# Designing an antibody Fv against a DUF504 domain-containing protein

The target is a DUF504 domain-containing protein from Flavobacteriia: MSEISKVVKTQSVHDSVYDRAELVEKELIPAMKFPVEEVLLTEEERKQRARKIHRATSLGNLEKHKVHIVFEDNNGLKKTSTTIWAQTEKKIVLKGGNSIPVHRIWEVVI

The starting Fv, with its heavy and light chains each numbered sequentially: VH: QVQLQESGPGLVKPSETLSLTCTVSGFSVSRYDLHWVRQAPGKGLEWLGVIYTQGKTYYNTPFTSRLTISVDTSKNQFSLKLSSVTAADTAVYYCAREEESSLDHWGQGTLVTVSS VL: EIVLTQSPDFQSVTPKEKVTITCRASQSVDSLLHWYQQKPDQSPKLLIKNAKELESGIPSRFSGSGSGTDFTLTINSLEAEDAATYYCQQSVSEPDTFGQGTKLEIK

Co-folded model of the target and the binder:
Amino acid sequence: MSEISKVVKTQSVHDSVYDRAELVEKELIPAMKFPVEEVLLTEEERKQRARKIHRATSLGNLEKHKVHIVFEDNNGLKKTSTTIWAQTEKKIVLKGGNSIPVHRIWEVVI
Amino acid sequence: QVQLQESGPGLVKPSETLSLTCTVSGFSVSRYDLHWVRQAPGKGLEWLGVIYTQGKTYYNTPFTSRLTISVDTSKNQFSLKLSSVTAADTAVYYCAREEESSLDHWGQGTLVTVSS
Amino acid sequence: EIVLTQSPDFQSVTPKEKVTITCRASQSVDSLLHWYQQKPDQSPKLLIKNAKELESGIPSRFSGSGSGTDFTLTINSLEAEDAATYYCQQSVSEPDTFGQGTKLEIK
């Protein structure tokens, strides 16, 4: 169970979430509704997300680097390409001032 | 089966450019963050830099002016160029794949000697 | 830059004994601390990821503990094949850094 489950989980999360997400413009985010449920099931996944947000924010502030942010509103998986300007305890702030709640972020792809 | 293998010249003259290629199999270079690490003879591991899946690089501070890491997705390879080498750059060079923050697979390493 | 300091630098140990290697970070790395084994003339091999998670294929005599700044690698009953140099590595902040290494020898 653990060996097979680990391999399937790692490959599925790494490839399938990004590929399934619908590309949207960040300007559409203010109209979206975000459930209260955390999308990442384990503490380790949440820590890996936090690491990527920190790195992406640094690169965005220094070099204006765009990243892909995979997130999920009440209508399903979405991704947007933009610069992360800042992180508060509960949200990330994107170029232009829109925000996404951290608990709805599946993945940040640098 | 995940594999990485370094290739390139084992001897480089001072002031020239060290150039290495990592050929990978069992995964796509476009799907993983990819690292270079080196180890001088008898010394510890020294992290050189990373290339992220969308192409952004980050280089360790001593190397920011001399190091270039790049990816060739059509050949499933990534590479290292280190310019203006000296004897201090003599080391075994490793390529490695990052999986969830750790370096889970490494190449076998290739020794590069910088000598006249 | 986060400095990782391992202790001891070198240890000579008898088979079947318990071995403890420590890694101390200059600032918190949360749980993003990994352990590698390197045998002579070989590449490093991942043993433990995220402080505590044993990598697939690694014997259960290896374990890891800690969070924040203080971490420990334990080999519960040392085997002759465990003679190697062990490195910790943090991945929370660029540049990624390694500890200076701990060399284990069998006596």
């Amino acid at each position: 169970m653990s060996e097979i489950s680990k391999v399937v989980k790692t490959q599925s999360v790494h490839d399938s979430v990004y590929d399934r997400a619908e590309l949207v413009e960040k300007e559409l985010i203010p109209a979206m509704k975000f459930p209260v449920e955390e999308v990442l099931l384990t503490e380790e996944e949440r820590k890996q997300r936090a690491r990527k947000i920190h790195r992406a924010t640094s690169l965005g502030n220094l070099e204006k680097h765009k990243v892909h942010i995979v997130f999920e509103d009440n209508n399903g998986l979405k991704k947007t390409s933009t610069t992360i300007w800042a992180q508060t305890e509960k949200k990330i702030v994107l170029k232009g001032g829109n925000s996404i709640p951290v608990h709805r972020i599946w993945e940040v792809v640098i | 089966q995940v594999q990485l293998q370094e290739s390139g010249p084992g001897l480089v003259k001072p002031s020239e450019t060290l150039s290495l290629t990592c050929t990978v199999s069992g995964f796509s270079v476009s799907r993983y963050d990819l690292h270079w690490v080196r180890q001088a003879p008898g010394k510890g591991l020294e992290w050189l830099g990373v290339i992220y899946t969308q192409g952004k690089t980050y280089y360790n501070t001593p190397f920011t002016s001399r190091l270039t890491i790049s990816v060739d997705t059509s050949k499933n390879q990534f590479s290292l160029k280190l310019s203006s080498v000296t004897a201090a750059d003599t080391a075994v060079y490793y390529c490695a794949r990052e999986e969830e923050s750790s370096l889970d697979h490494w190449g076998q390493g290739t020794l590069v000697t910088v000598s006249s | 830059e986060i400095v990782l300091t391992q202790s001891p630098d070198f240890q000579s140990v008898t088979p079947k004994e318990k071995v403890t290697i420590t890694c101390r970070a200059s600032q918190s790395v949360d749980s993003l601390l990994h352990w590698y084994q390197q045998k002579p003339d070989q590449s490093p091999k991942l043993l433990i990821k995220n402080a505590k998670e044993l990598e697939s294929g690694i014997p259960s005599r290896f374990s890891g503990s800690g969070s924040g700044t203080d971490f420990t690698l334990t080999i519960n009953s040392l085997e002759a094949e465990d003679a190697a140099t062990y490195y910790c590595q943090q991945s929370v902040s660029e540049p990624d850094t390694f500890g200076q290494g701990t060399k284990l020898e069998i006596k």

All structures and outcomes here come from computation, not from measurement.

## The heavy-chain loops

How does heavy Gln54Trp, in CDR-H2, affect affinity for the target?

Prediction: Affinity decreases. Neither the starting design nor this mutant settles into a reliable pose, so contacts cannot explain the difference. The starting design remains the current lead.

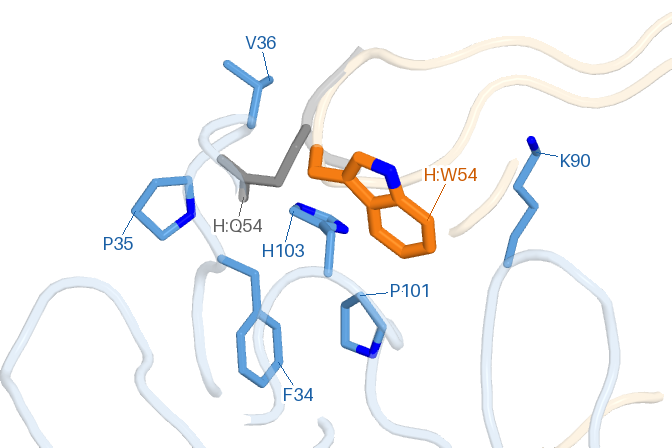
Heavy Gln54Trp, with the old binder laid onto the new pose, shows the old side chain in gray, the new in orange, and target residues including Phe34, Pro35 and His103 in blue. Dashes in these pictures mark polar contacts in a single prediction; the text follows the consensus of the predictions, so the two can differ.

True or false: the heavy Glu100Met mutant and the current lead bind about equally?

Prediction: False; the mutant binds far better. A well-defined pose emerges, with Met100 of CDR-H3 resting against the target's helical residues Glu44, Glu45 and Gln48. That acidic patch probably repels glutamate but accepts a neutral, flexible methionine. This mutant becomes the current lead.

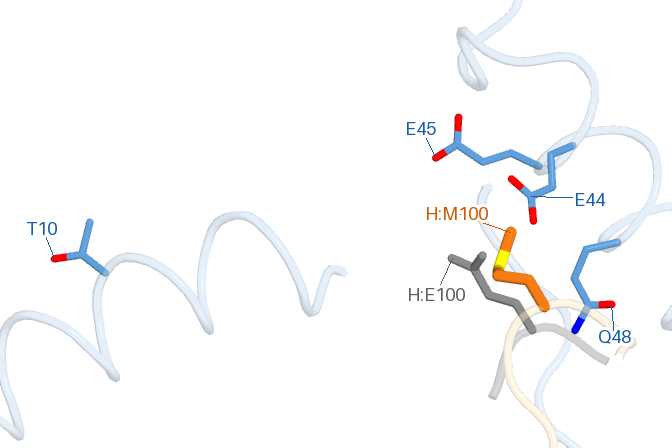
Heavy Glu100Met beside target Glu44, Glu45 and Gln48.

## The light chain and the target's helical face

Could light Asn50Arg give the binder a tighter hold?

Prediction: No, a much looser one. Asn50 in CDR-L2 hydrogen-bonds to target Glu44. Arginine might seem a natural partner for that acid, yet the mutant cannot be placed with confidence. It may be too long for the site, or too near target Lys47.

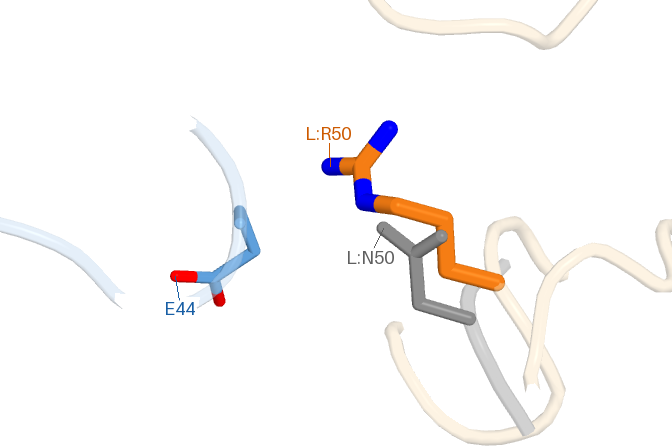
Light Asn50Arg beside target Glu44.

If the current lead acquires light Val92Leu, which way does binding move?

Prediction: Upward, most likely. Val92 in CDR-L3 only grazes target Arg51, His54 and Arg55, whereas leucine lies against His54, plausibly thanks to its longer reach. Light Asn50 also gains contact with target Lys47. The mutation is carried forward.

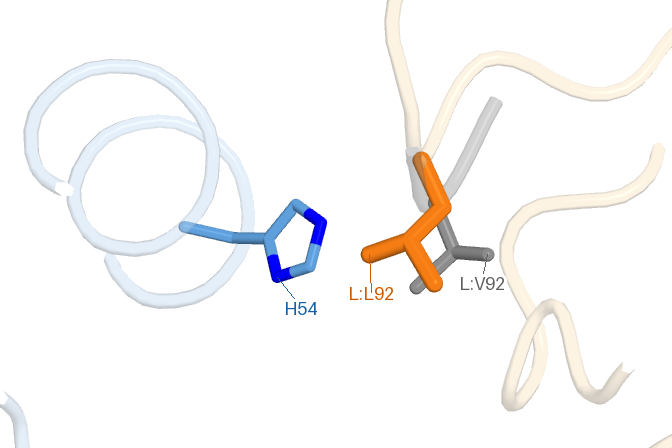
Light Val92Leu beside target His54.

Had the current lead carried light Glu94Ser, would it hold the target more firmly?

Prediction: No, less firmly. Glu94 in CDR-L3 lies along target Arg55 and forms a salt bridge with it, while the short, neutral serine scarcely reaches it. Also lost are a backbone hydrogen bond from heavy Ser101 to target Gln48 and the packing of light Asn50 against target Lys47, so charge may be only part of the cause.

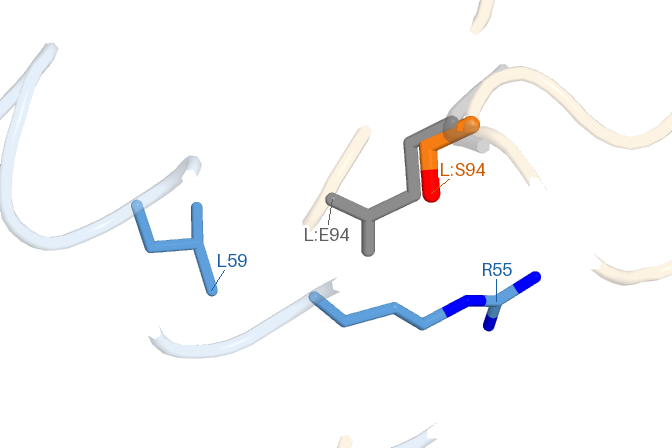
Light Glu94Ser with target Arg55 and Leu59.

## Around target Ile110 and Arg55

What does heavy Gly55Tyr do to affinity?

Prediction: Affinity decreases. Glycine and tyrosine alike only brush target Ile110, so the ring adds no real packing, and heavy Ser101 loses a hydrogen bond to target Gln48. Glycine may permit a CDR-H2 shape that tyrosine disfavors, though the contacts do not establish this.

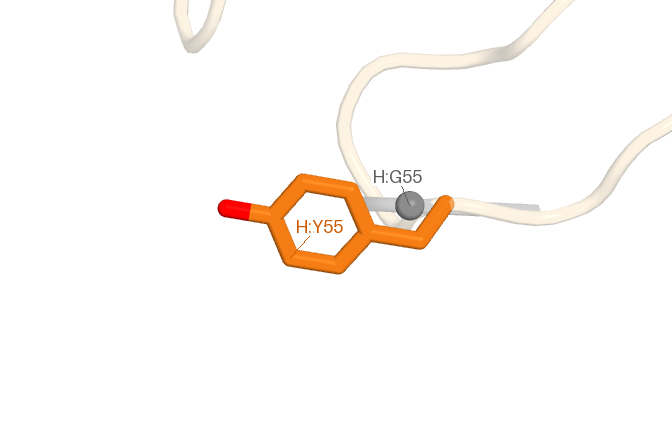
Heavy Gly55Tyr, with no target residue near enough to draw.

Is it true that the light Asp96Arg mutant binds about as well as the current lead?

Prediction: No, it binds far worse. Asp96 in CDR-L3 forms a salt bridge with target Arg55. Reversing the charge likely replaces attraction with repulsion, and the mutant has no dependable pose.

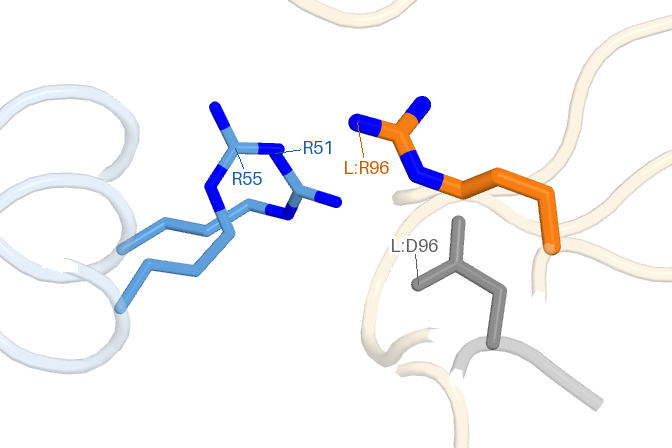
Light Asp96Arg with target Arg51 and Arg55.

## Along the helix from target Glu44 to His54

Could heavy Met100Asp tighten the binder's grip?

Prediction: No, the grip loosens greatly. Methionine covers target Glu44, Glu45 and Gln48, while aspartate packs only against Gln48 and brings a negative charge close to Glu44. Light Asn50 also loses its packing with target Lys47. Together with the poor showing of the original glutamate, this points to repulsion between acids.

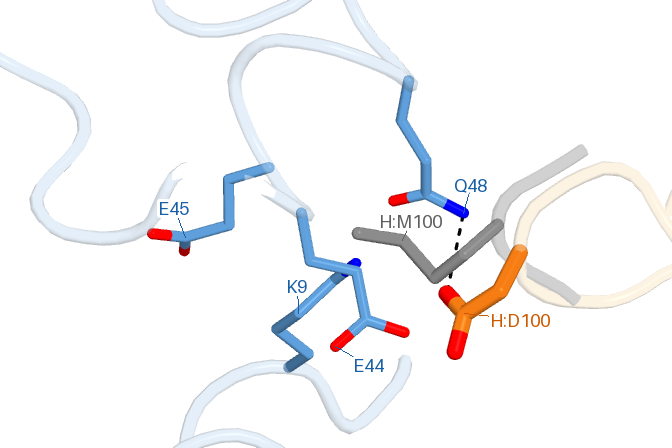
Heavy Met100Asp with target Lys9, Glu44, Glu45 and Gln48.

Suppose the current lead takes on light Leu92His: where does binding go?

Prediction: Sharply downward, most likely. Leucine sits snugly against target His54, but histidine only skims His54 and Arg55. A polar, rigid ring seems to fit less well than an aliphatic chain. Valine also makes only faint contact, so lost packing may not explain the whole drop.

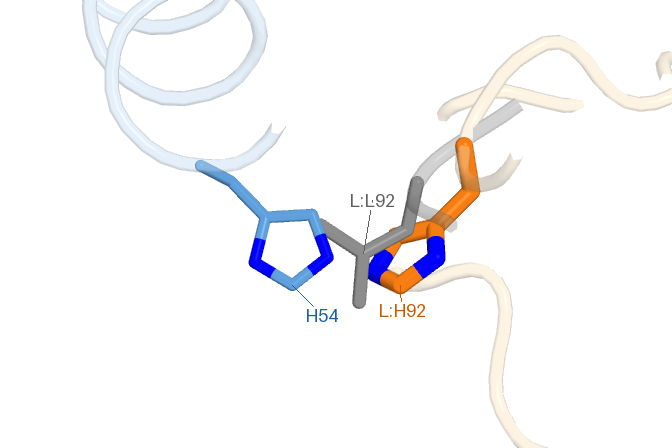
Light Leu92His beside target His54.

With light Ser31Lys, would the binder hold on more firmly?

Prediction: No, far less firmly. Ser31 in CDR-L1 lightly touches target Lys47, and with lysine in its place no trustworthy pose remains. A long, positive side chain beside another lysine is a plausible cause.

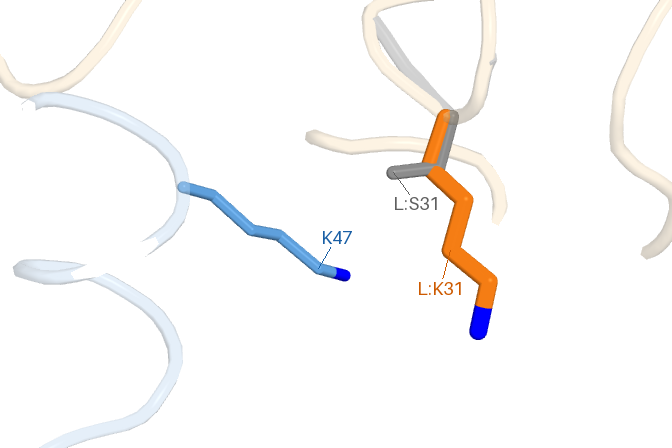
Light Ser31Lys, with the mutant laid onto the earlier design's pose, beside target Lys47.

What is the effect of light Leu32Tyr on affinity?

Prediction: Affinity increases. Leu32 in CDR-L1 leans on target Arg51. Tyrosine keeps that contact, extends the packing to target Lys47 and hydrogen-bonds to the Lys47 backbone, suggesting that both ring and hydroxyl are useful.

Neighboring contacts shift too. Hydrogen bonds appear from heavy Ser101 to target Arg51, from the light Leu92 backbone to target Arg55, and from light Ser93 to target His54. In exchange, heavy Ser101 loses its hydrogen bond to target Gln48, light Asn50 its packing with target Lys47, and light Glu94 its salt bridge with target Arg55. This mutant becomes the current lead.

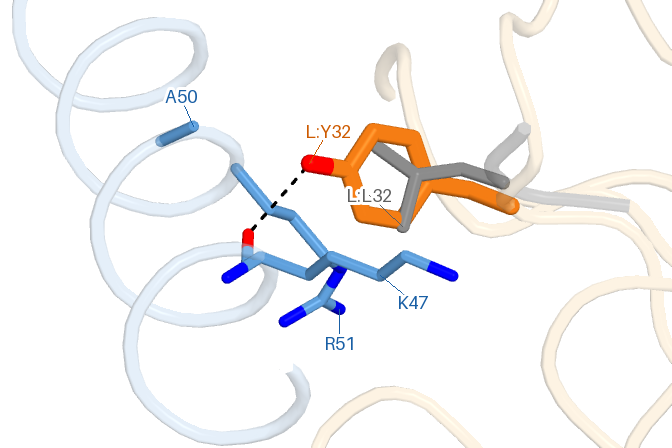
Light Leu32Tyr with target Lys47, Ala50 and Arg51.

True or false: heavy Met100Tyr leaves binding about equal to that of the current lead?

Prediction: True. Tyrosine covers target Glu44, Glu45 and Gln48 as methionine does, adding a backbone hydrogen bond to Gln48. Light Lys49 and Asn50 gain packing and light Glu94 regains its salt bridge, but heavy Ser101 and light Ser93 lose their hydrogen bonds to target Arg51 and His54. Either large, neutral side chain seems to suit the site, and Met100 stays.

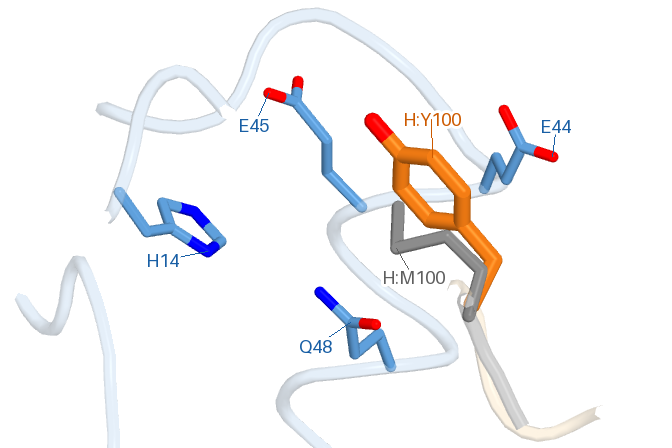
Heavy Met100Tyr with target His14, Glu44, Glu45 and Gln48.

## CDR-H1, CDR-H2 and the target's C-terminal end

Might heavy Asp33Thr give a tighter hold?

Prediction: No, a looser one. Asp33 in CDR-H1 forms a salt bridge with target Lys52, whereas threonine makes no lasting contact. Light Glu94 recovers its salt bridge with target Arg55, apparently without making up the loss.

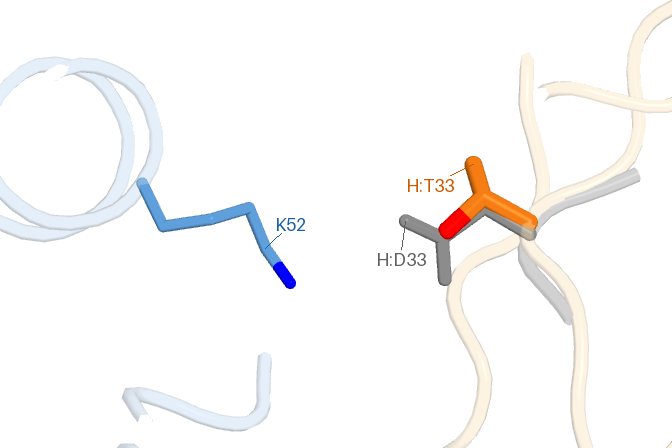
Heavy Asp33Thr beside target Lys52.

If heavy Gln54Thr enters the current lead, in which direction does binding move?

Prediction: Probably nowhere. Gln54 lies against target Val109 and Ile110, with a backbone-to-backbone hydrogen bond to Ile110. Threonine gives up Val109 but still packs against Ile110 and hydrogen-bonds to its backbone, while light Glu94 regains its salt bridge. The changes appear to balance, and Gln54 is retained.

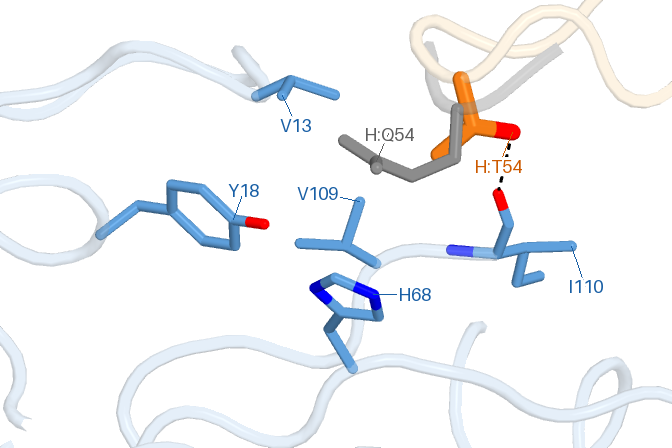
Heavy Gln54Thr with target Tyr18, His68, Val109 and Ile110.

Had the binder carried heavy Tyr52Glu, would its hold be firmer?

Prediction: No, much weaker. Tyr52 in CDR-H2 hydrogen-bonds to target Arg55 and rests against target Ile110. Glutamate could in principle pair with the arginine, but the mutant finds no convincing pose. The ring's reach and nonpolar surface probably matter more here than charge.

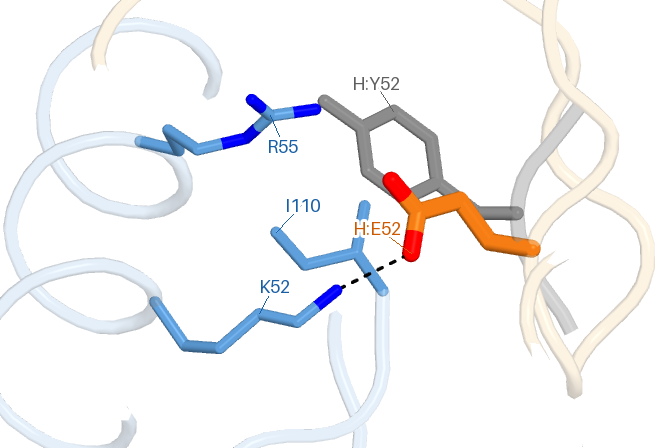
Heavy Tyr52Glu with target Lys52, Arg55 and Ile110.

How does affinity respond to heavy Gln54Met?

Prediction: There is no discernible effect. Methionine keeps glutamine's packing with target Val109 and Ile110 and the backbone bond to Ile110, and also reaches target His68. A bond between backbones needs no particular side chain, which may explain some of the tolerance, although tryptophan fares worse in the starting design. The current lead is unchanged.

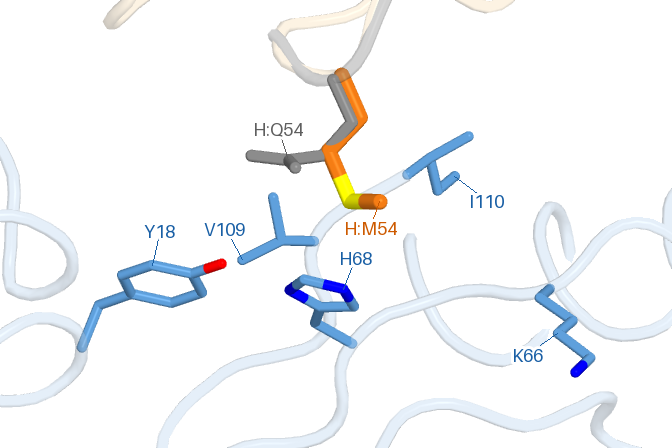
Heavy Gln54Met with target Tyr18, His68, Val109 and Ile110.

## The whole interface

The best design overall carries heavy Glu100Met, light Val92Leu and light Leu32Tyr. It has a confidently modelled interface and is predicted to bind far better than the start.

Its sequence is: VH: QVQLQESGPGLVKPSETLSLTCTVSGFSVSRYDLHWVRQAPGKGLEWLGVIYTQGKTYYNTPFTSRLTISVDTSKNQFSLKLSSVTAADTAVYYCAREEMSSLDHWGQGTLVTVSS VL: EIVLTQSPDFQSVTPKEKVTITCRASQSVDSYLHWYQQKPDQSPKLLIKNAKELESGIPSRFSGSGSGTDFTLTINSLEAEDAATYYCQQSLSEPDTFGQGTKLEIK

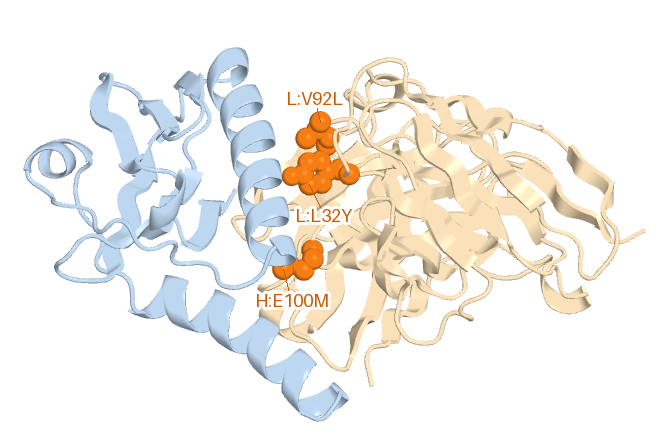
The final complex, with the target in pale blue, the binder in pale orange, and heavy Met100, light Tyr32 and light Leu92 as orange spheres.

The predictions favor acidic and hydrogen-bonding side chains around the target's basic helical residues. Light Asp96 pairs with target Arg55, heavy Asp33 pairs with target Lys52, and heavy Tyr52 spans target Arg55 and Ile110. Light Glu94 is preferred to serine, though its salt bridge comes and goes. Other modelled salt bridges, untested by mutation, join heavy Glu98, Arg31 and Lys56 to target Arg51, Asp15 and Glu63, and light Lys49 and Glu53 to target Glu44 and Lys47, respectively.

For packing, they favor a large, neutral residue such as methionine or tyrosine at heavy 100, leucine at light 92 against target His54, and tyrosine at light 32 against target Lys47 and Arg51. Heavy 54 accepts glutamine, threonine or methionine, while heavy 55 does better as glycine than as tyrosine.

They disfavor acids at heavy 100 and 52, long positive side chains at light 31, 50 and 96, and histidine at light 92. An opposite charge nearby on the target is not enough reason to replace a neutral residue that already makes a hydrogen bond.